Side-chain changes in a nanobody against a bacterial DUF4258 protein

The target was a bacterial protein containing a DUF4258 domain, and the sequence used may represent just one domain of it. Its site combined a helical surface and neighboring loops with the edge of a strand.

Target sequence: MDYRLTRHAIEGLGERSIPLQLVEMVLADPEQQFEEDGLMVYQSRFEGTQGKTYLLRVFVNTAVSPARVVTVYRTSKLNKYWR

Starting nanobody (VHH) sequence: DVQLVESGGGLVQPGGSLRLSCAYSGSIFPFYSPDWYRQAPGKERELVAGIKNRDGSYADSTNYADSVKGRFTISRDSAKNTVYLQMNSLKPEDTAVYYCNAVRRGGRRPYVYWGQGTQVTVSS

Predicted structure:
């Protein structure tokens, strides 16, 4: 999809050491996607430092064009967020 | 495995220029070029410049940090598997370790790699 990151989302990439490439991969081919609190969530697992598995969660306002990536974060709590 | 090799760092005077290079391994990343981050002492790592569209159809600067916009330019040479960061009009606040990162495609899950970094020091 065609998208643009908000300033908040861009700042989150740096602060959380999330590669922009990973966001692009998840948005192109998410393992899971669903609506949460009025935003679309695109999420996929990935491996980071020493093979530890994380879930990348990408929150997108798809009601506008180009879509707006509002928030991005990663978590090791897969059981909590994996659908 | 993927190898990332940053180079081109060094000591420069304010107002000077440097070009950083990030060489990455082979064709396993045909669509996802490395992006540039930096981390100054005591600060969080920040995205400096990213190529939004890896196939080259959107080679614009929409993902530059505000503090470097108009001064830094990201570019790529896909034939050499290399991404460049041209840094002009350097300022002391640009002093940082500059990292590139890449994401390996294929296999079960994406795997995230970071380079070792290259030091840029801007000092009068």
């Amino acid at each position: 999809m065609d998208y643009r990151l908000t300033r908040h989302a861009i700042e989150g990439l740096g602060e959380r050491s999330i590669p922009l490439q990973l966001v692009e991969m998840v948005l192109a081919d998410p393992e899971q996607q669903f609506e949460e609190d009025g935003l679309m969530v695109y999420q996929s697992r990935f491996e980071g430092t020493q093979g530890k598995t994380y879930l990348l969660r990408v929150f997108v306002n798809t009601a506008v064009s180009p879509a707006r990536v509002v928030t991005v974060y990663r978590t090791s709590k897969l059981n909590k967020y994996w659908r | 495995d993927v190898q990332l090799v940053e180079s081109g760092g060094g000591l420069v005077q304010p107002g000077g220029s440097l070009r950083l290079s990030c060489a990455y391994s082979g064709s396993i990343f045909p669509f996802y070029s490395p992006d540039w981050y930096r981390q100054a002492p005591g600060k969080e790592r920040e995205l400096v410049a990213g190529i939004k569209n890896r196939d080259g159809s959107y080679a614009d600067s929409t993902n530059y940090a505000d503090s470097v916009k108009g001064r830094f330019t990201i570019s790529r040479d896909s034939a050499k598997n290399t991404v460049y960061l041209q840094m002009n009009s350097l300022k002391p606040e640009d002093t940082a370790v500059y990292y590139c990162n890449a994401v390996r495609r294929g296999g079960r899950r994406p795997y995230v790699y970071w380079g070792q970094g290259t030091q840029v020091t801007v000092s009068s």

Numbering ran sequentially along each chain and followed no antibody scheme. All structures and binding outcomes were computed, and none was measured. Each design was made from, and compared with, the best one so far, called the parent sequence. Mutated residues always belonged to the nanobody.

The first design put histidine in place of Asn101 and asparagine in place of Pro110, both in CDR3. Asn101 had touched target Pro19 and made a backbone hydrogen bond to Gln21. Pro110 had rested on target Leu22 and Met25 and paired backbone to backbone with Glu47. Predicted affinity fell relative to the parent sequence. No reliable binding arrangement emerged, but a polar amide at 110 plausibly suited its nonpolar neighbors poorly.

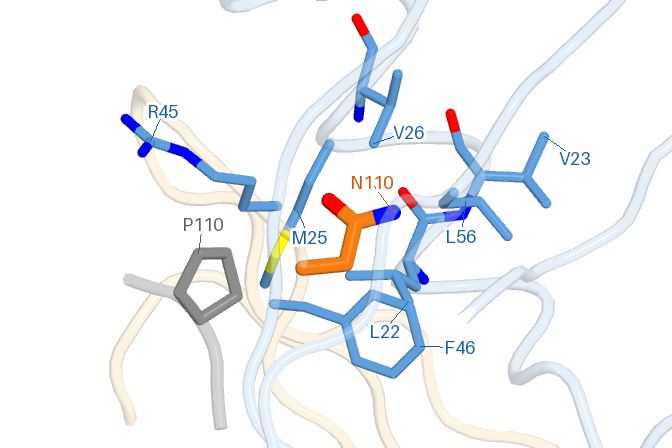
Asparagine in place of Pro110, overlaid on the parent's pose near target Leu22, Met25 and Phe46, with the old side chain gray, the new one orange and the target's residues blue. Dashes in these pictures mark polar contacts in a single prediction; the text goes by what most predictions agree on, which may be fewer bonds.

Next came tryptophan in place of CDR2 Lys52, which grazed target Tyr3, Arg4 and Glu24, and glutamate in place of CDR3 Arg109. That arginine lay against target Arg45, Phe46 and Thr53 and formed a salt bridge with Glu47. Predicted binding deteriorated sharply, and the model could not place the nanobody with confidence. Reversing the charge beside Glu47 may have turned attraction into repulsion, although the bulky tryptophan could also have contributed.

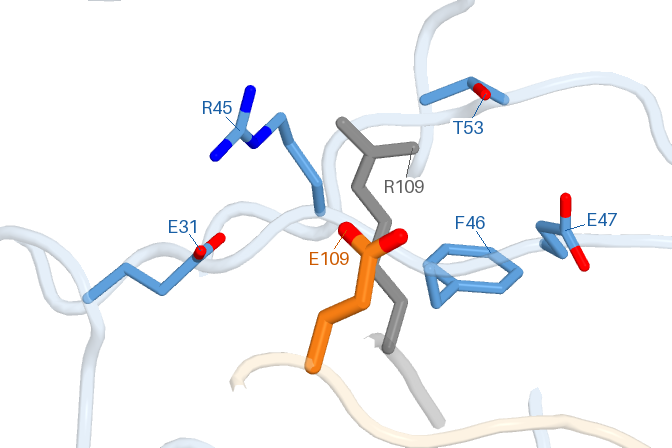
Glutamate in place of Arg109, with target Arg45, Phe46 and Glu47.

The same positions then received histidine in place of Lys52 and proline in place of Arg109. In terms of predicted binding, this was a large step backward, again without a dependable pose. Proline cannot form a salt bridge and restricts the backbone, and either property might have mattered.

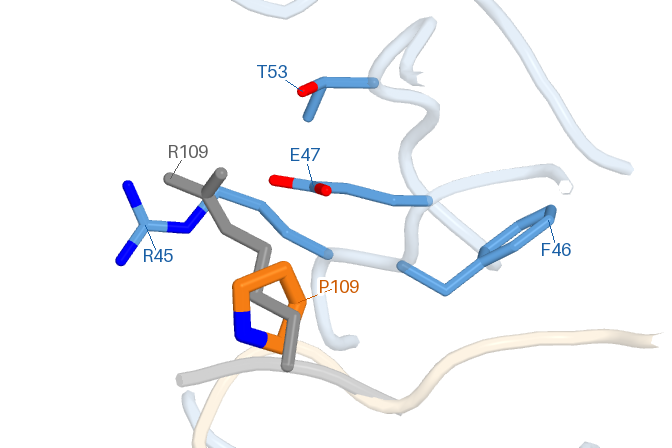
Proline in place of Arg109, with target Arg45, Phe46 and Glu47.

Another design had arginine in place of Pro110 and tyrosine in place of Val112. This CDR3 valine touched target Pro19 and Phe46 and, like Pro110, hydrogen-bonded to Glu47 through the backbone. With these mutations, modelled binding weakened. The pose was uncertain, but two large side chains with polar ends may have been hard to fit against a nonpolar patch.

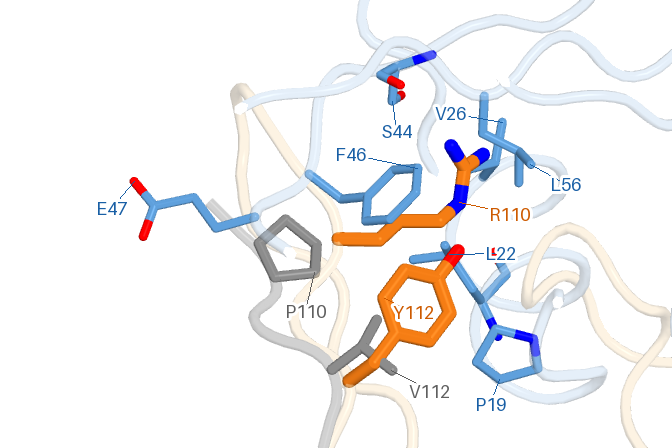
Arginine in place of Pro110 and tyrosine in place of Val112, overlaid on the parent's pose near target Pro19, Leu22 and Phe46.

Leucine in place of CDR1 Tyr32 was paired with phenylalanine in place of CDR3 Tyr111. The first tyrosine lay on target Gln21 and Met25, the second on Glu47. Predicted affinity stayed about level, and the parent sequence was retained. Leu32 only brushed Met25, while Phe111 kept the Glu47 contact, suggesting that neither the ring at 32 nor the hydroxyl at 111 was essential.

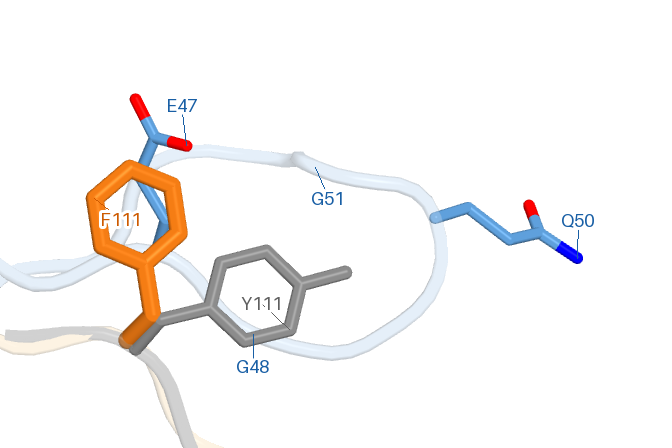
Phenylalanine in place of Tyr111, with target Glu47 and Gly48.

The following design carried histidine in place of CDR2 Ile51, which skimmed target Glu24, and phenylalanine in place of CDR3 Val103. The valine sat among target Pro19, Gln21, Leu22 and Met25, with a backbone hydrogen bond to Gln21. Computed binding deteriorated, with no trustworthy pose. An aromatic ring may have been too large for so enclosed a position.

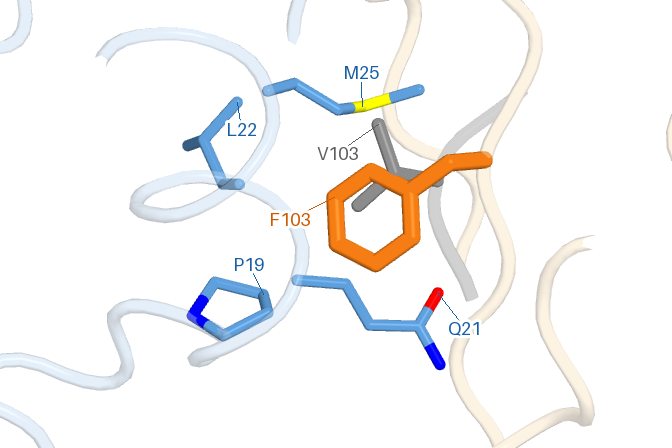
Phenylalanine in place of Val103, with target Pro19, Gln21, Leu22 and Met25.

The two valines flanking target Pro19 were then changed together, with threonine in place of Val103 and alanine in place of Val112. For predicted binding, this was a major setback, and the complex could not be modelled confidently. Threonine trades a methyl group for a hydroxyl and alanine is smaller, so both probably reduced nonpolar contact.

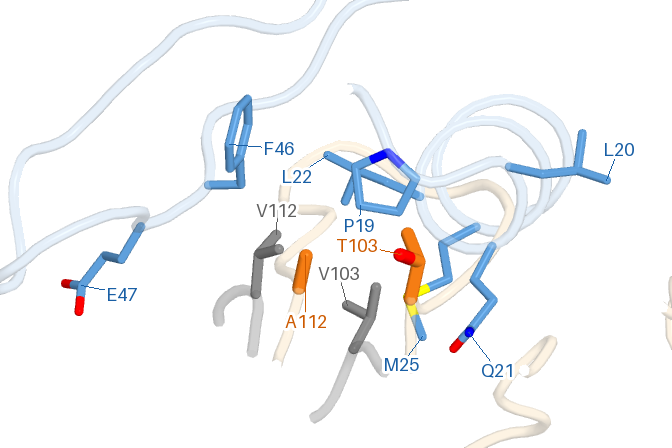
Threonine in place of Val103 and alanine in place of Val112, overlaid on the parent's pose near target Pro19, Leu22 and Phe46.

Arginine in place of CDR1 Phe29, which had no consistent target contact, came with serine in place of Tyr111, which lay on target Glu47. With this pair, predicted binding improved, and the design became the parent sequence. Arg29 also made no lasting contact, and Ser111 hardly reached Glu47, so the contacts did not explain the gain.

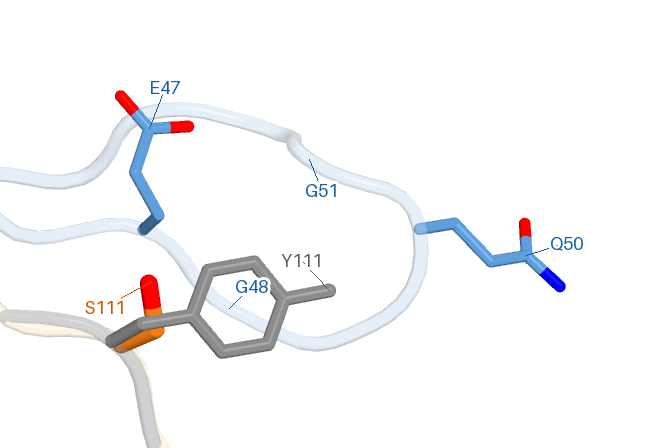
Serine in place of Tyr111, with target Glu47 and Gly48.

A single mutation followed, methionine in place of Asn101, which touched target Pro19. For this variant, predicted affinity fell. Met101 still met Pro19 and framework Asp66 gained a salt bridge with target Arg7, but Arg109 lost its bridge with Glu47. Since histidine had also appeared in a weaker design, larger residues at 101 may have disturbed the seating of CDR3.

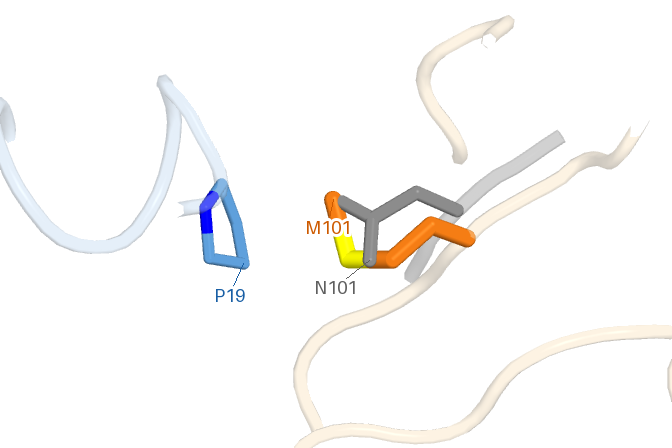
Methionine in place of Asn101, with target Pro19.

The next design had leucine in place of Lys52 and asparagine in place of Ser111, residues that only grazed target Glu24 and Glu47, respectively. Modelled binding deteriorated. Yet Leu52 settled against target Leu20, Asn111 hydrogen-bonded to Glu47, and framework Tyr37 and Asp66 gained contacts with target Gly14 and Arg7. The contacts left the loss unexplained, a reminder that more of them need not make a better design.

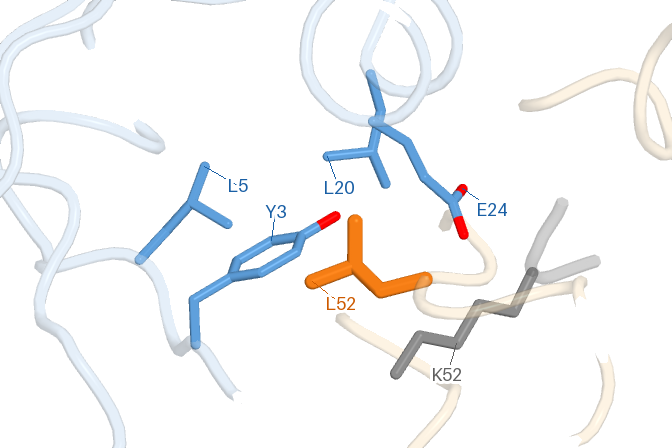
Leucine in place of Lys52, with target Tyr3, Leu20 and Glu24.

Lysine in place of Tyr32 was combined with glutamate in place of Val103. Both old residues touched target Gln21 and Met25, and the valine also reached Pro19 and Leu22. In terms of predicted binding, the design fell far behind the parent sequence. No convincing pose was found, but burying a charge at 103 would be expected to cost heavily, making glutamate the likelier cause.

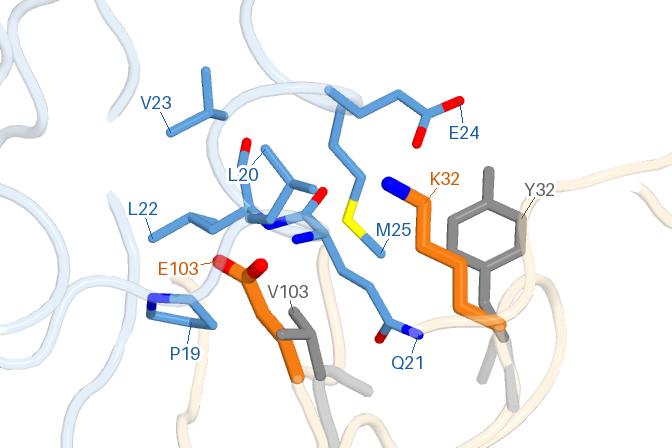
Lysine in place of Tyr32 and glutamate in place of Val103, overlaid on the parent's pose near target Gln21, Leu22, Glu24 and Met25.

Then came lysine in place of Arg109 and valine in place of Pro110. The arginine bridged to target Glu47 and lay along Arg45 and Phe46, while the proline covered Leu22, Met25 and Phe46. With these changes, predicted binding weakened. The pose shifted, Lys109 barely reached Glu47, Val110 lost Met25, and Val112 gave up both Phe46 and its backbone bond to Glu47. New contacts elsewhere apparently did not compensate for the looser hold on the strand.

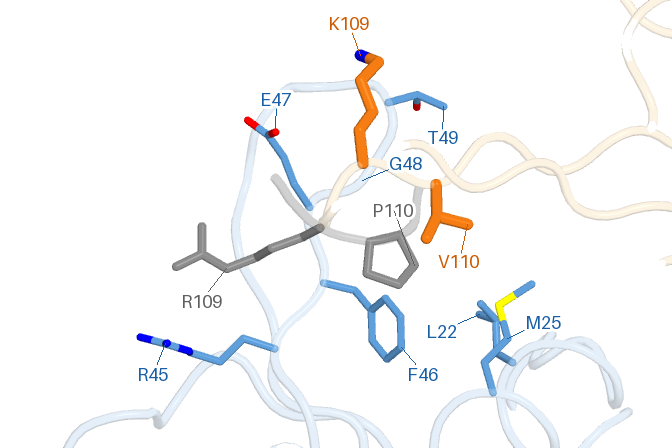
Lysine in place of Arg109 and valine in place of Pro110, with target Leu22, Met25, Phe46 and Glu47.

A further design put alanine in place of Pro110 and isoleucine in place of Val112, the two residues that shared target Phe46 and paired with the Glu47 backbone. Computed affinity fell. Ala110 lost Leu22 and Phe46, Ile112 gained Leu22 but lost its backbone bond, and framework Trp114 left target Ser17. Alanine probably underfilled its space, while isoleucine may have disturbed the strand pairing.

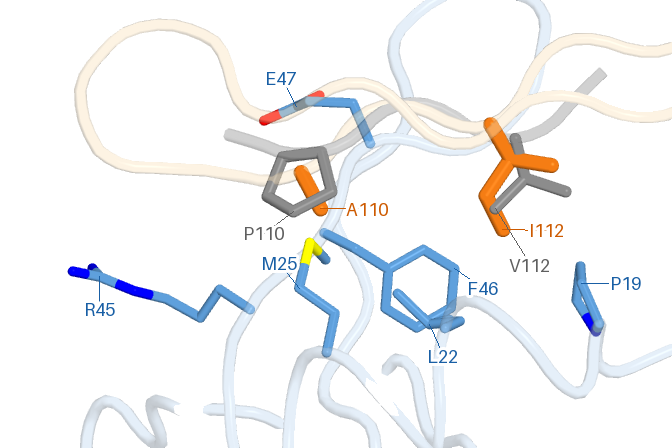
Alanine in place of Pro110 and isoleucine in place of Val112, with target Pro19, Leu22, Phe46 and Glu47.

Isoleucine in place of Tyr32, which lay on target Gln21 and Met25, accompanied arginine in place of CDR2 Asn53, which touched Glu24. Predicted binding was essentially unchanged, and neither mutation was kept. Ile32 preserved both contacts and Arg53 added a backbone hydrogen bond to Glu24, while Pro110 slipped off Phe46. These small changes may have cancelled out.

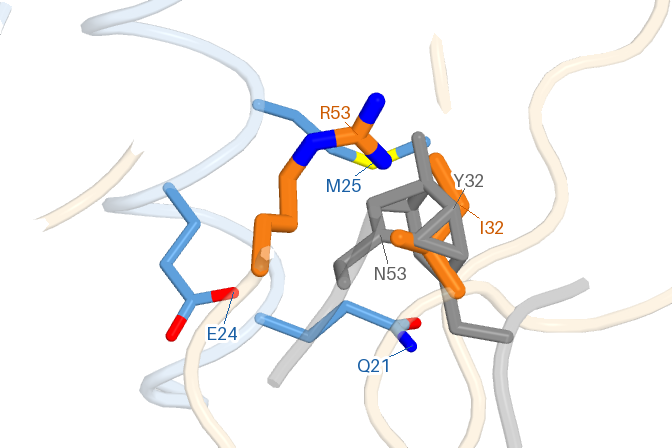
Isoleucine in place of Tyr32 and arginine in place of Asn53, with target Gln21, Glu24 and Met25.

The next pair was serine in place of CDR3 Arg104, which had no regular target contact, and leucine in place of Pro110, on target Leu22, Met25 and Phe46. In terms of predicted binding, this was an improvement, and it became the parent sequence. Leu110 kept all three neighbors and the Glu47 backbone bond, and Ser104 brushed Met25. Arg105 gained a hydrogen bond to the Met25 backbone, Arg109 moved away from the like-charged target Arg45, and Val103 lost Pro19. Leucine plausibly filled the patch better than proline, valine or alanine without the polarity of asparagine or arginine, though serine may have shared the credit.

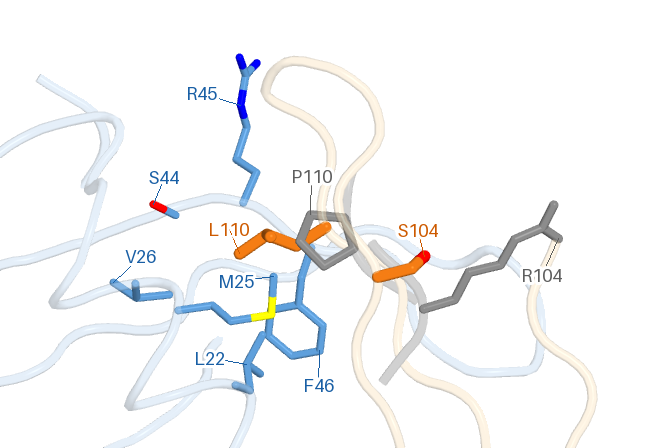
Serine in place of Arg104 and leucine in place of Pro110, with target Leu22, Met25 and Phe46.

Proline in place of Val103 was then tried with leucine in place of CDR3 Arg105. The valine was held by target Gln21, Leu22 and Met25, and the arginine bonded to the Met25 backbone and formed a salt bridge with Asp29. With both mutations, modelled binding weakened greatly. Pro103 kept its packing but, lacking an amide hydrogen, lost the backbone bond to Gln21, and Leu105 made no stable contact. The loss of these polar links was the likely cause.

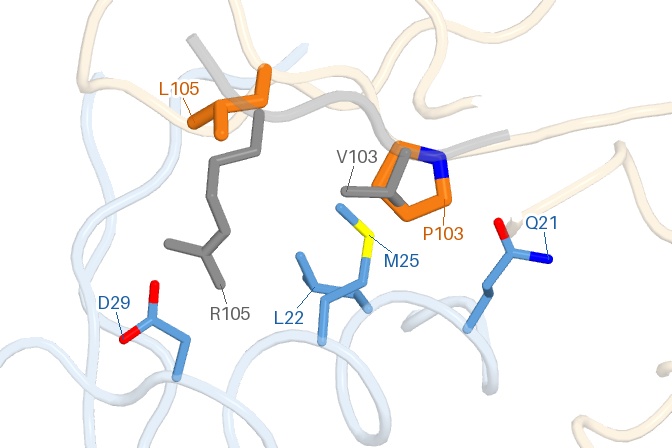
Proline in place of Val103 and leucine in place of Arg105, with target Gln21, Leu22, Met25 and Asp29.

In CDR1, lysine in place of Tyr32, which by then only grazed target Gln21, was joined by threonine in place of Ser33, which made a backbone hydrogen bond to Gln21. Predicted affinity rose, and both mutations were carried forward. Lys32 formed a salt bridge with target Glu24, Thr33 kept the backbone bond, and nanobody Asp35 came against Gln21. The bridge may have supplied what leucine and isoleucine could not, and the result suggested that Glu103 had undermined the earlier Lys32 design.

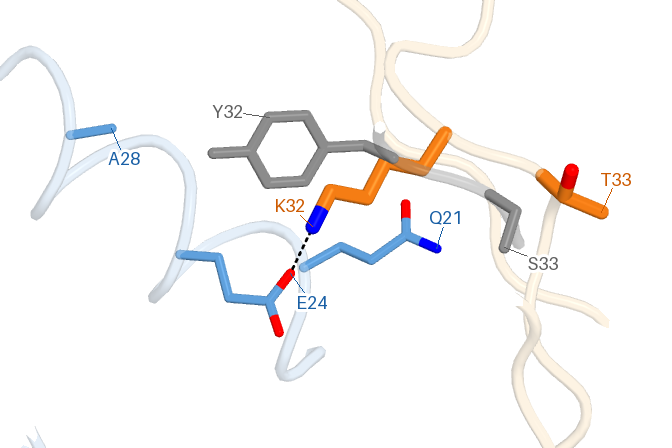
Lysine in place of Tyr32 and threonine in place of Ser33, with target Gln21 and Glu24.

Another single mutation put lysine in place of Arg105, which lay on target Met25 and bridged to Asp29. Computed binding improved, giving a new parent sequence. Lys105 preserved both interactions, and CDR2 Tyr58 gained contact with target Leu20. Unlike leucine, lysine retained the positive charge, though its advantage over arginine was not clear from the local contacts.

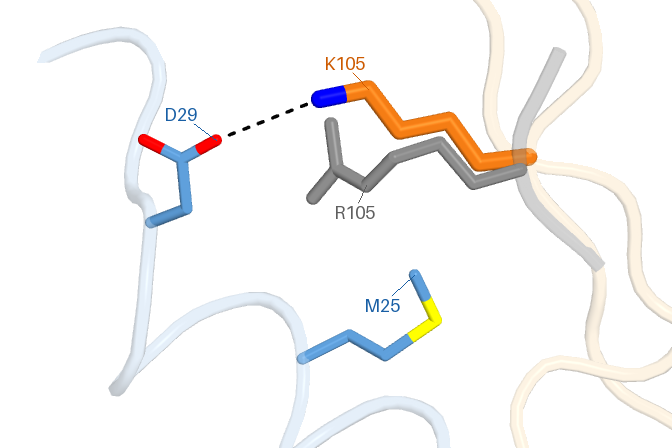
Lysine in place of Arg105, with target Met25 and Asp29.

Aspartate in place of CDR2 Gly56, which had no steady contact, was combined with aspartate in place of Ser111, at the fringe of target Glu47. For predicted binding, this was a large step backward. Asp56 made no lasting contact, Asp111 sat close to the like-charged Glu47, and the contacts of Tyr58 with target Leu20 and Val103 with Pro19 disappeared. Repulsion from Glu47 was a plausible cause, although replacing a flexible glycine might also have strained CDR2.

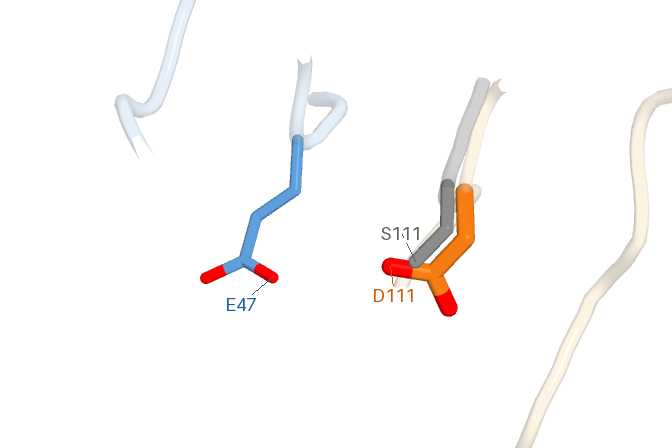
Aspartate in place of Ser111, with target Glu47.

The best design overall was therefore the one that introduced Lys105, and it also carried Arg29, Lys32, Thr33, Ser104, Leu110 and Ser111. Its predicted binding was far better than that of the starting nanobody, with a confidently modelled interface.

Final sequence: DVQLVESGGGLVQPGGSLRLSCAYSGSIRPFKTPDWYRQAPGKERELVAGIKNRDGSYADSTNYADSVKGRFTISRDSAKNTVYLQMNSLKPEDTAVYYCNAVSKGGRRLSVYWGQGTQVTVSS

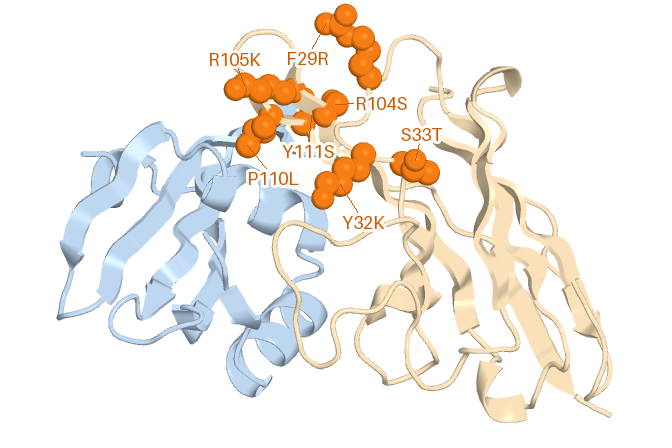
The whole final complex, with the target pale blue, the nanobody pale orange and the side chains that differ from the start as orange spheres.

Against this target, the predictions favored a closely fitted aliphatic core of valine at nanobody positions 103 and 112 and leucine at 110. These covered target Pro19, Leu22, Met25 and Phe46, and the backbone at 110 and 112 paired with Glu47. Around that core they favored lysines at 32 and 105, facing target Glu24 and Asp29, along with Asn101 beside Pro19, Arg109 beside Glu47, and a small, neutral serine at 111.

The predictions disfavored aromatic, polar or charged replacements in the core, shrinking its side chains, proline at 103 or 109, and acidic residues near target Glu47. Every design that replaced nanobody Lys52 also fared worse. Because most mutations came in pairs, these preferences were inferences, and only those at 101 and 105 had support from single mutations.